# Mutations in an antibody Fv against a bacterial PadR-family regulator

The target was a bacterial transcription regulator PadR N-terminal domain-containing protein, or possibly one domain of it: MKNHRELLKGSTDHLLLSLIEQEPTYGYQLIKEIGKRSGGYFQFKESTLYPALHRLENEGFIEGKWERLPNGQERRYYYLTESGRRVLNEKRNEWLGFSAAVNLVIEPVKVSEGVKF

The starting Fv was: VH: QVQLVQSGAEVKKPGSSVKVSCKASGYTFTNYGISWVRQAPGQGLEWIGGIDTSSGITNYNAKFQGRVTITVDKSTTTAYMELSSLRSEDTAVYFCARGVKRKSFEYMGVWGQGTTVTVSS VL: DIQMTQSPSSLSASVGDRVTITCKASQSVYADLAWYQQKPGKAPKFLIYAASNLHSGVPDRFSGSGSGTDFTLTISSLQPEDFATYFCQQSELLPLTFGQGTKLEIK

The two are predicted to dock like this:
Amino acid sequence: MKNHRELLKGSTDHLLLSLIEQEPTYGYQLIKEIGKRSGGYFQFKESTLYPALHRLENEGFIEGKWERLPNGQERRYYYLTESGRRVLNEKRNEWLGFSAAVNLVIEPVKVSEGVKF
Amino acid sequence: QVQLVQSGAEVKKPGSSVKVSCKASGYTFTNYGISWVRQAPGQGLEWIGGIDTSSGITNYNAKFQGRVTITVDKSTTTAYMELSSLRSEDTAVYFCARGVKRKSFEYMGVWGQGTTVTVSS
Amino acid sequence: DIQMTQSPSSLSASVGDRVTITCKASQSVYADLAWYQQKPGKAPKFLIYAASNLHSGVPDRFSGSGSGTDFTLTISSLQPEDFATYFCQQSELLPLTFGQGTKLEIK
Repeated sequence: MKNHRELLKGSTDHLLLSLIEQEPTYGYQLIKEIGKRSGGYFQFKESTLYPALHRLENEGFIEGKWERLPNGQERRYYYLTESGRRVLNEKRNEWLGFSAAVNLVIEPVKVSEGVKF
Repeated sequence: QVQLVQSGAEVKKPGSSVKVSCKASGYTFTNYGISWVRQAPGQGLEWIGGIDTSSGITNYNAKFQGRVTITVDKSTTTAYMELSSLRSEDTAVYFCARGVKRKSFEYMGVWGQGTTVTVSS
Repeated sequence: DIQMTQSPSSLSASVGDRVTITCKASQSVYADLAWYQQKPGKAPKFLIYAASNLHSGVPDRFSGSGSGTDFTLTISSLQPEDFATYFCQQSELLPLTFGQGTKLEIK
């Protein structure tokens, strides 16, 4: 529980940015898509996701636009901004480097009897 | 400080128009949206519409579509709401409000003092 | 349009009381809900966004909860300055809509 929350710190933002990069979408669909794509590992509550969306919008990384749906309803869709795309790429690269370094330490990639490096 | 100052009270006849101004100061005007909300005597709050101050894109409550025009003047950092074909039921206090999020008007964090519009014959 | 219904319409309470105000949406607004406070003759004041998050400068005796259609504003220990009318407002769909208000009177 506690370690799970610490691994999630700072991860929510680039998960949201990544999904919005792929397709403009709205808040509830983000919850559903994160759960689906993570195989159920991430199950965000609306009370967690919606404040994150408001923060990302205020920082200028996403932009909300009111879109008229075929049924006549107007719903707020989120779009990735140029600065949001830049931040996403930085976060993606940071994660790739971090995860690779961690795996080098915790995974024994080479185990040989009697051989030392 | 962030401040919205509205124009003074108006007394209008049915069928005329009113244009309320909302002068913004203390922040970068184009970073935040503006909403217009009214409150009739003894009643609740009613959203009229909103504007993205950088793009000029507006969204209106369909109840007012065709009678309301929301505009901005970036050089004077002023928003305007013009309501035409006034009726007695348009008697209300009209507020402008700034969004709390960038480019957004839907969470109204800073409000003007209100402008009383009275429509009577 | 999404109709927002508050209850009660008014209530009276004493300083120090815990007060609970509810807001119901006619369809799900998920967590796209705000709360405002309005004192007589004044403009509304923004309190809570995204159902449960306090706006900067709002005392922590205020809290919000709920998602979907049912939402609650709670004042944990009522103060004399909390005499006001409270409004909920949804921002999931246009037009933006407010509850009819709850008038809180302090005995």

Numbering runs sequentially along each chain, and antibody residues are marked VH or VL. The site spanned two surfaces. On the target's helices, Tyr28, Glu46, Tyr50, Pro51, His54 and Glu57 faced mainly CDR-L1, CDR-L2 and part of CDR-H3. On its strands, Trp66 and the stretch from Gln73 to Arg76 met CDR-L3, CDR-H2 and CDR-H3.

All structures, and all calls on whether a mutation helped, hurt or preserved binding, came from computation rather than experiment. Each mutant was built on and compared with the reference, meaning the best design up to that point.

## VL p.Leu96Tyr

VL Leu96, in CDR-L3, rested against target Trp66. With tyrosine there, the mutant ranked worse. It could not be placed on the target with confidence, so its contacts were uncertain. The large, rigid ring may not have fitted the space beside the indole.

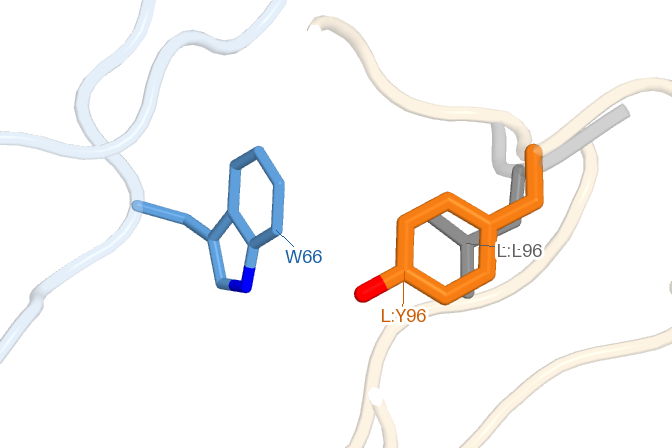
VL p.Leu96Tyr beside target Trp66, with the old side chain in gray, the new one in orange and the target in blue. These views use one predicted model apiece and draw its polar contacts as dashes; some don't hold up in repeat predictions, and the text doesn't count them.

## VL p.Leu96Pro

The same leucine on target Trp66 was changed to proline. Predicted affinity fell, and again no reliable bound arrangement emerged. Proline has less reach and restricts the backbone, either of which could have disturbed the packing.

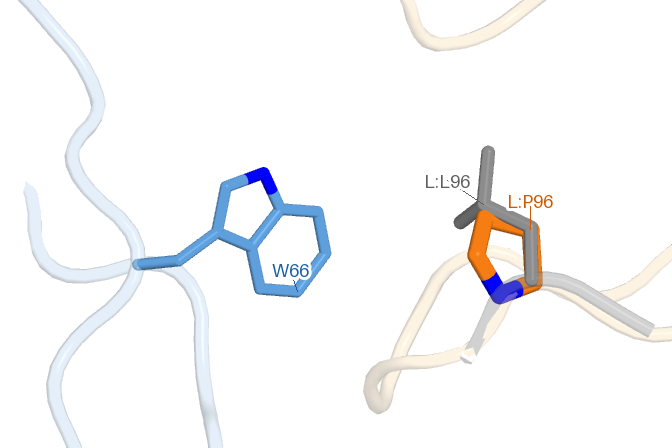
VL p.Leu96Pro beside target Trp66.

## VL p.Ala50Val

In CDR-L2, VL Ala50 touched target Tyr50 and Pro51. Valine made the modelled interaction stronger, and this mutant became the reference.

Valine kept both contacts and also reached target His54. Elsewhere, VH Tyr107 lost its contact with that histidine, and VL Asn53 came off target Pro51. The two extra methyl groups probably filled this helical patch well enough to outweigh those losses.

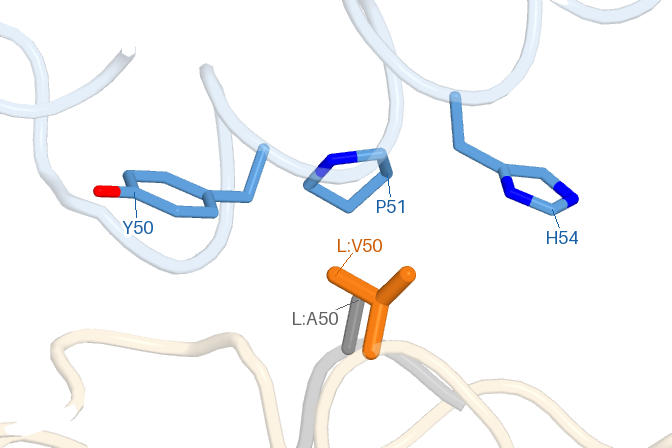
VL p.Ala50Val with target Tyr50, Pro51 and His54.

## VL p.Tyr30Asn

VL Tyr30, in CDR-L1, lay across target Tyr28, Glu46 and Tyr50. The asparagine mutant ranked far worse and had no trustworthy pose. A short amide presumably could not replace a ring broad enough to span three residues, two of them aromatic.

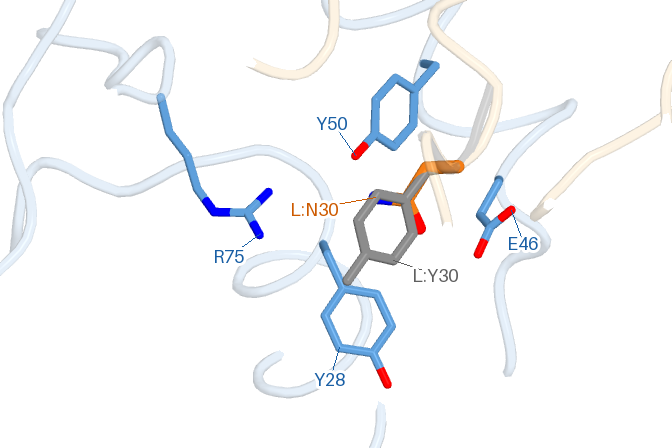
VL p.Tyr30Asn overlaid on the reference pose, with target Tyr28, Glu46, Tyr50 and Arg75.

## VL p.Ala31Lys

The neighbouring VL Ala31 contacted target Glu46 and Tyr50. Lysine left predicted affinity about the same and was not kept.

It retained both partners and added target Ser47. Meanwhile, VH Glu106 gained a contact with target Trp66, VH Asn59 lost one, and VH Asp52 moved away from the like-charged target Glu63. The lysine formed no salt bridge with target Glu46, which may be why its charge brought no benefit.

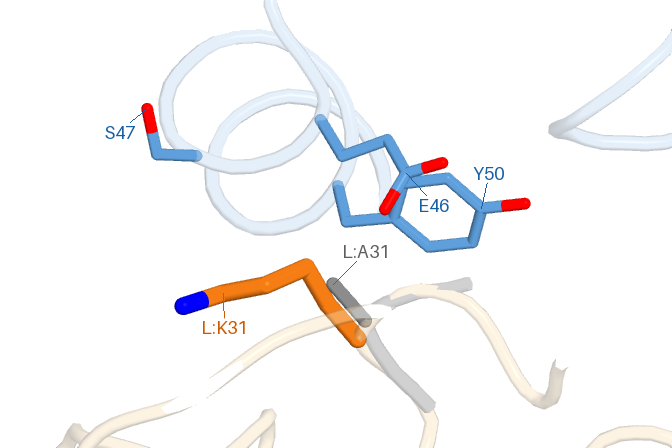
VL p.Ala31Lys with target Glu46, Ser47 and Tyr50.

## VH p.Lys101Gly

VH Lys101, in CDR-H3, packed against target His54 and Glu57 and formed a salt bridge with the latter, while lying near the positive target Arg76. Predicted affinity rose with glycine, which was carried forward alongside VL Val50.

Glycine only grazed target Glu57 and Asn58, but VH Asn59 gained a hydrogen bond to target Glu74, and VH Glu106 settled against target Trp66. Relief of charge repulsion, or a freer loop backbone, may have been worth more than the salt bridge.

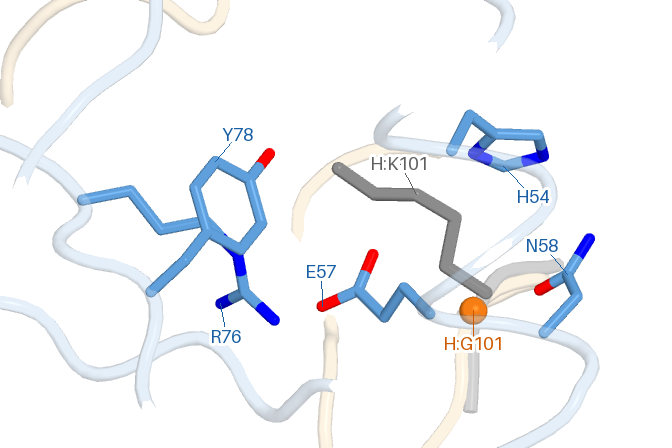
VH p.Lys101Gly with target His54, Glu57, Asn58, Arg76 and Tyr78.

## VH p.Ser104Tyr

Further along CDR-H3, VH Ser104 made only glancing contact with target Glu57 and Arg76. The modelled interaction got much weaker with tyrosine.

Yet the new side chain packed against target His54, Glu57 and Arg76 and hydrogen-bonded to the first two, while two close approaches between acidic residues disappeared. These contacts did not explain the result, although fitting the ring might have strained the loop.

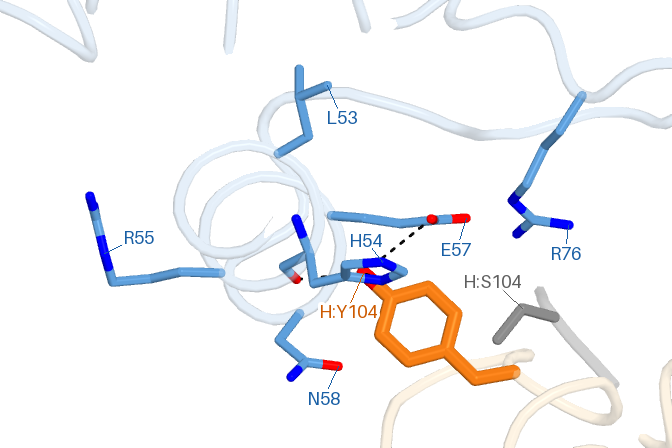
VH p.Ser104Tyr with nearby target residues, including His54, Glu57 and Arg76.

## VL p.Leu94Val

VL Leu94, in CDR-L3, sat against target Trp66 and Glu74 and shared a backbone-to-backbone hydrogen bond with that glutamate. Valine ranked worse. Both contacts and the hydrogen bond survived, so any cause was subtler, perhaps looser packing by the shorter side chain.

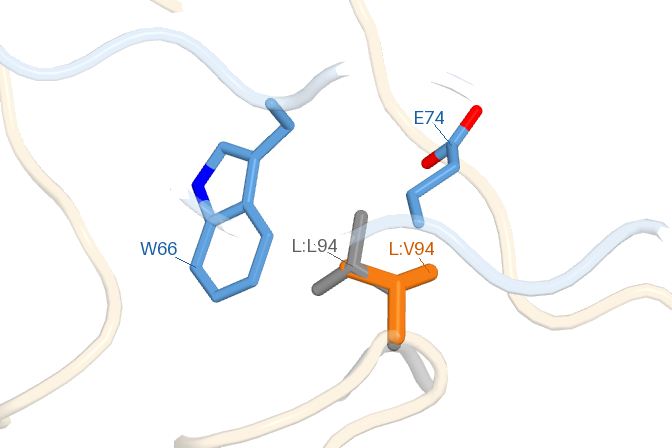
VL p.Leu94Val with target Trp66 and Glu74.

## VL p.Leu96Thr

Threonine took the place of VL Leu96 against target Trp66. Predicted affinity fell sharply, and the complex could not be modelled with confidence. Being shorter and more polar, threonine probably covered the indole poorly.

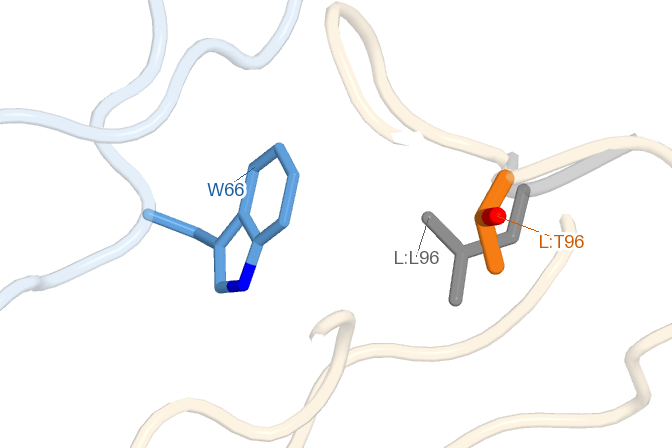
VL p.Leu96Thr overlaid on the reference pose, with target Trp66.

## VH p.Arg102Lys

VH Arg102, in CDR-H3, leaned on target Asn58. The lysine mutant ranked about level with the reference, so arginine stayed. Lysine made the same contact, suggesting that either long, positive side chain could serve.

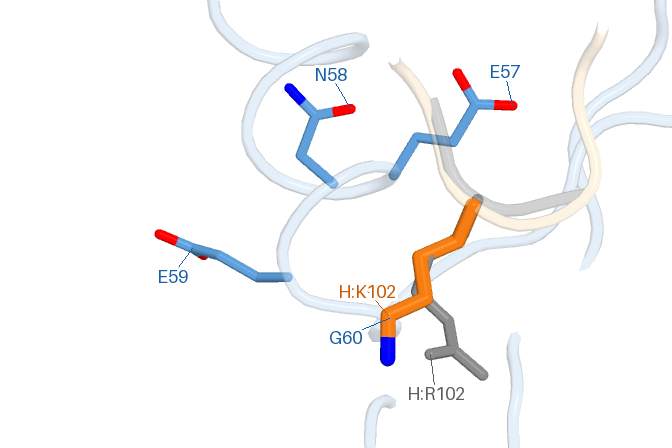
VH p.Arg102Lys with target Glu57, Asn58, Glu59 and Gly60.

## VL p.Tyr30Asn on the VH Gly101 background

VL Tyr30, still against target Tyr28, Glu46 and Tyr50, was changed to asparagine in the updated reference. Once more the modelled interaction became far weaker, with no dependable pose. The CDR-H3 change had apparently not reduced the need for this ring.

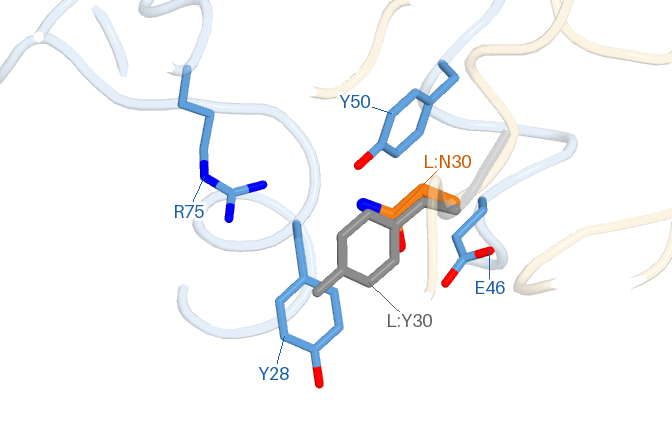
VL p.Tyr30Asn overlaid on the VH Gly101 reference pose, with target Tyr28, Glu46, Tyr50 and Arg75.

## VL p.Leu96Asn

This mutation swapped VL Leu96, on target Trp66, for an amide of roughly similar size. It ranked far worse, and its placement was uncertain. Together with the tyrosine, proline and threonine mutants, it suggested a need for both leucine's shape and its nonpolar character, with small polar residues costing most.

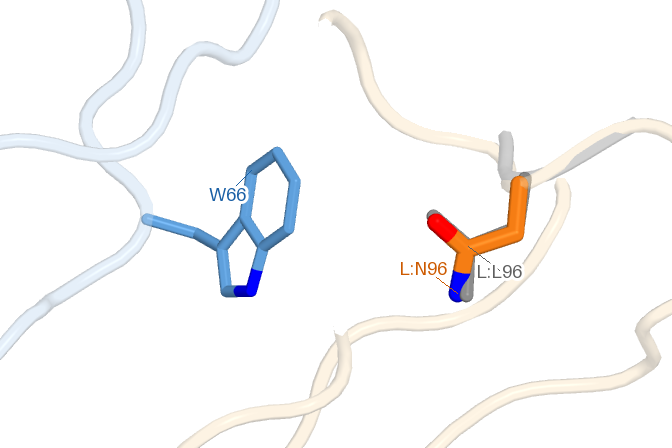
VL p.Leu96Asn overlaid on the reference pose, with target Trp66.

## VL p.Ser91Leu

VL Ser91, in CDR-L3, scarcely reached target Trp66. With leucine, predicted affinity fell.

The contact remained marginal, although VH Glu106 gained a hydrogen bond to target Trp66 and moved away from target Glu57. Neither shift accounted for the decline. The added bulk may have crowded the antibody's own loops.

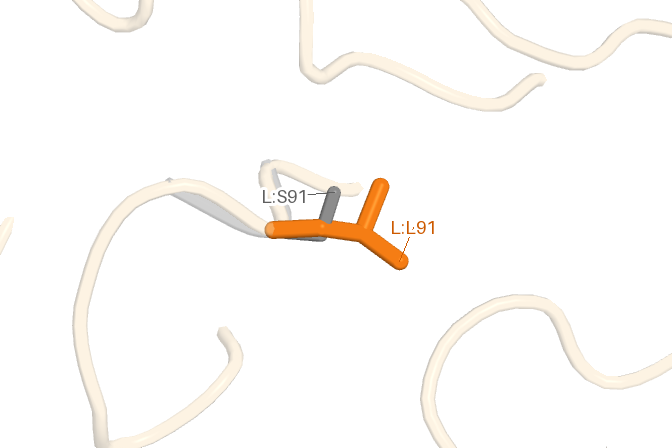
VL p.Ser91Leu, with no target residue near enough to be drawn.

## VH p.Glu106Asp

VH Glu106, in CDR-H3, packed against target Trp66 and Arg76 and formed a salt bridge with the arginine, close to the negative target Glu57. Shortening it to aspartate made the modelled interaction much weaker.

The salt bridge and tryptophan contact remained, and the like-charge approach was gone. However, packing on target Arg76 was lost, as was the contact of VH Arg102 with target Asn58. Charge alone seemed insufficient without glutamate's reach.

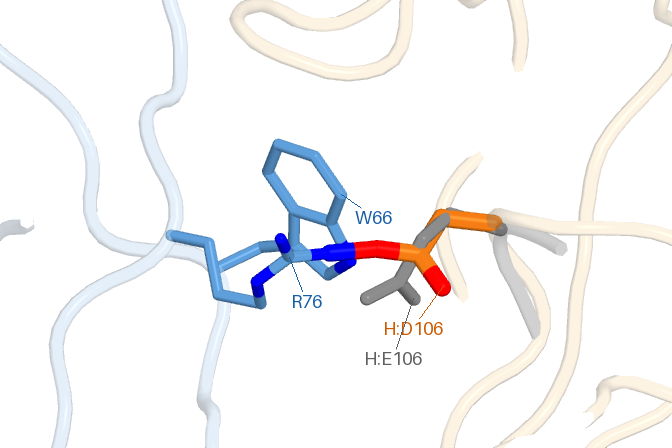
VH p.Glu106Asp with target Trp66 and Arg76.

## VH p.Val100Gly

Early in CDR-H3, VH Val100 only brushed target His54 and Asn58. Glycine brought a large fall in predicted affinity.

Those faint contacts persisted, but VH Arg102 left target Asn58 and VH Glu106 shifted away from target Glu57. Changes further along the loop suggested that valine had been supporting its shape.

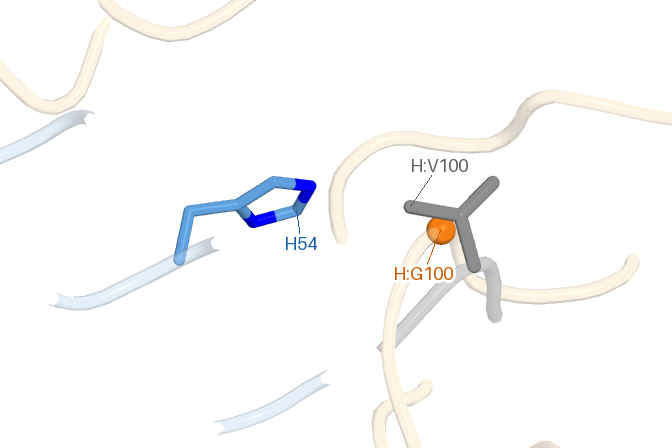
VH p.Val100Gly beside target His54.

## VL p.Val50Trp

VL Val50 covered target Tyr50, Pro51 and His54. The tryptophan mutant ranked worse, and valine was retained.

Tryptophan touched the same three residues, and VH Arg102 gained a contact with target Glu57, but VL Tyr30 lost its packing on target Glu46 and Tyr50. The indole probably disturbed that neighbouring patch, making valine the best fit of the three sizes tried.

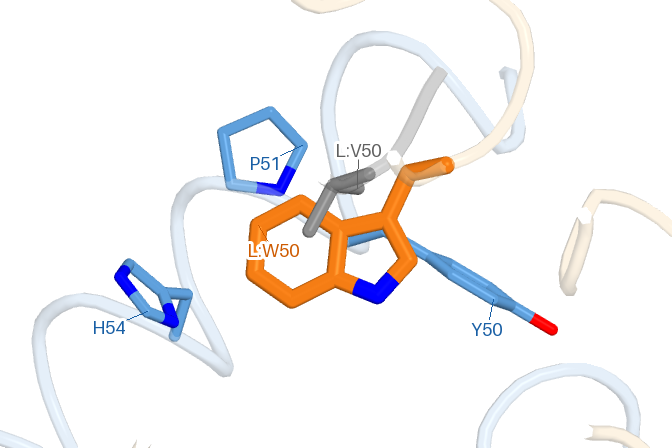
VL p.Val50Trp with target Tyr50, Pro51 and His54.

## VL p.Asp32Glu

VL Asp32, in CDR-L1, lay against target Tyr50. Predicted affinity rose sharply with glutamate, and this mutant became the reference.

Glutamate kept the tyrosine contact, and it also packed against target His54 and hydrogen-bonded to it. With the charge unchanged, the likely benefit was the extra methylene, which brought the carboxylate within reach of the imidazole.

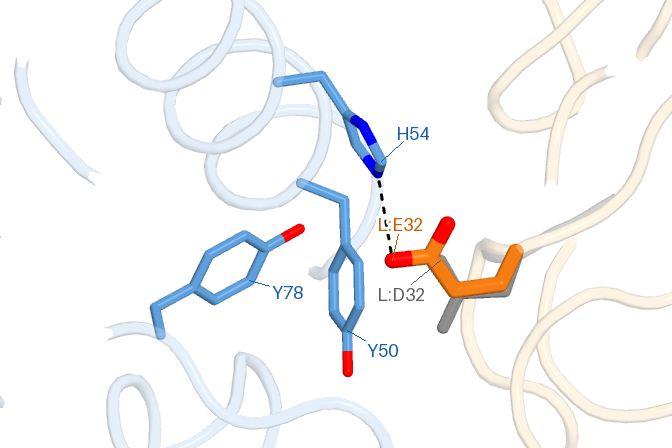
VL p.Asp32Glu with target Tyr50, His54 and Tyr78.

## VH p.Lys101Gly with VL p.Asp32Glu/p.Ala50Val

The best design overall carried these three mutations and ranked far better than the start: VH: QVQLVQSGAEVKKPGSSVKVSCKASGYTFTNYGISWVRQAPGQGLEWIGGIDTSSGITNYNAKFQGRVTITVDKSTTTAYMELSSLRSEDTAVYFCARGVGRKSFEYMGVWGQGTTVTVSS VL: DIQMTQSPSSLSASVGDRVTITCKASQSVYAELAWYQQKPGKAPKFLIYVASNLHSGVPDRFSGSGSGTDFTLTISSLQPEDFATYFCQQSELLPLTFGQGTKLEIK

Its interface was predicted with confidence and included VH Tyr107 against target His54 and VH Lys103 against target Glu63.

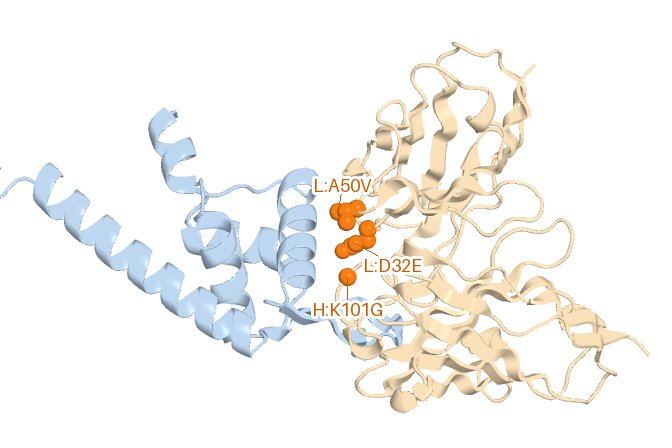
The whole final complex, with the target in pale blue, the Fv in pale orange and the side chains that differ from the start as orange spheres.

## What this target wanted from a binder

On the helical surface around target Tyr50 and His54, the predictions favored an aromatic ring at VL 30, an acid with glutamate's reach at VL 32 and a compact hydrophobe at VL 50. On the strands, they favored leucines at VL 94 and VL 96 against target Trp66, and glutamate at VH 106 against target Arg76. VL Glu92 also formed a salt bridge with target Arg75, though it was never varied.

In CDR-H3, the predictions preferred valine at VH 100, glycine over lysine at VH 101 and serine over tyrosine at VH 104. Lysine was tolerated at VL 31 and VH 102. The changes predicted to be worth avoiding were shorter side chains at VL 30, VL 94, VH 100 and VH 106, polar residues or rings at VL 96, and bulky residues at VL 50, VL 91 and VH 104, even where the bulk added contacts.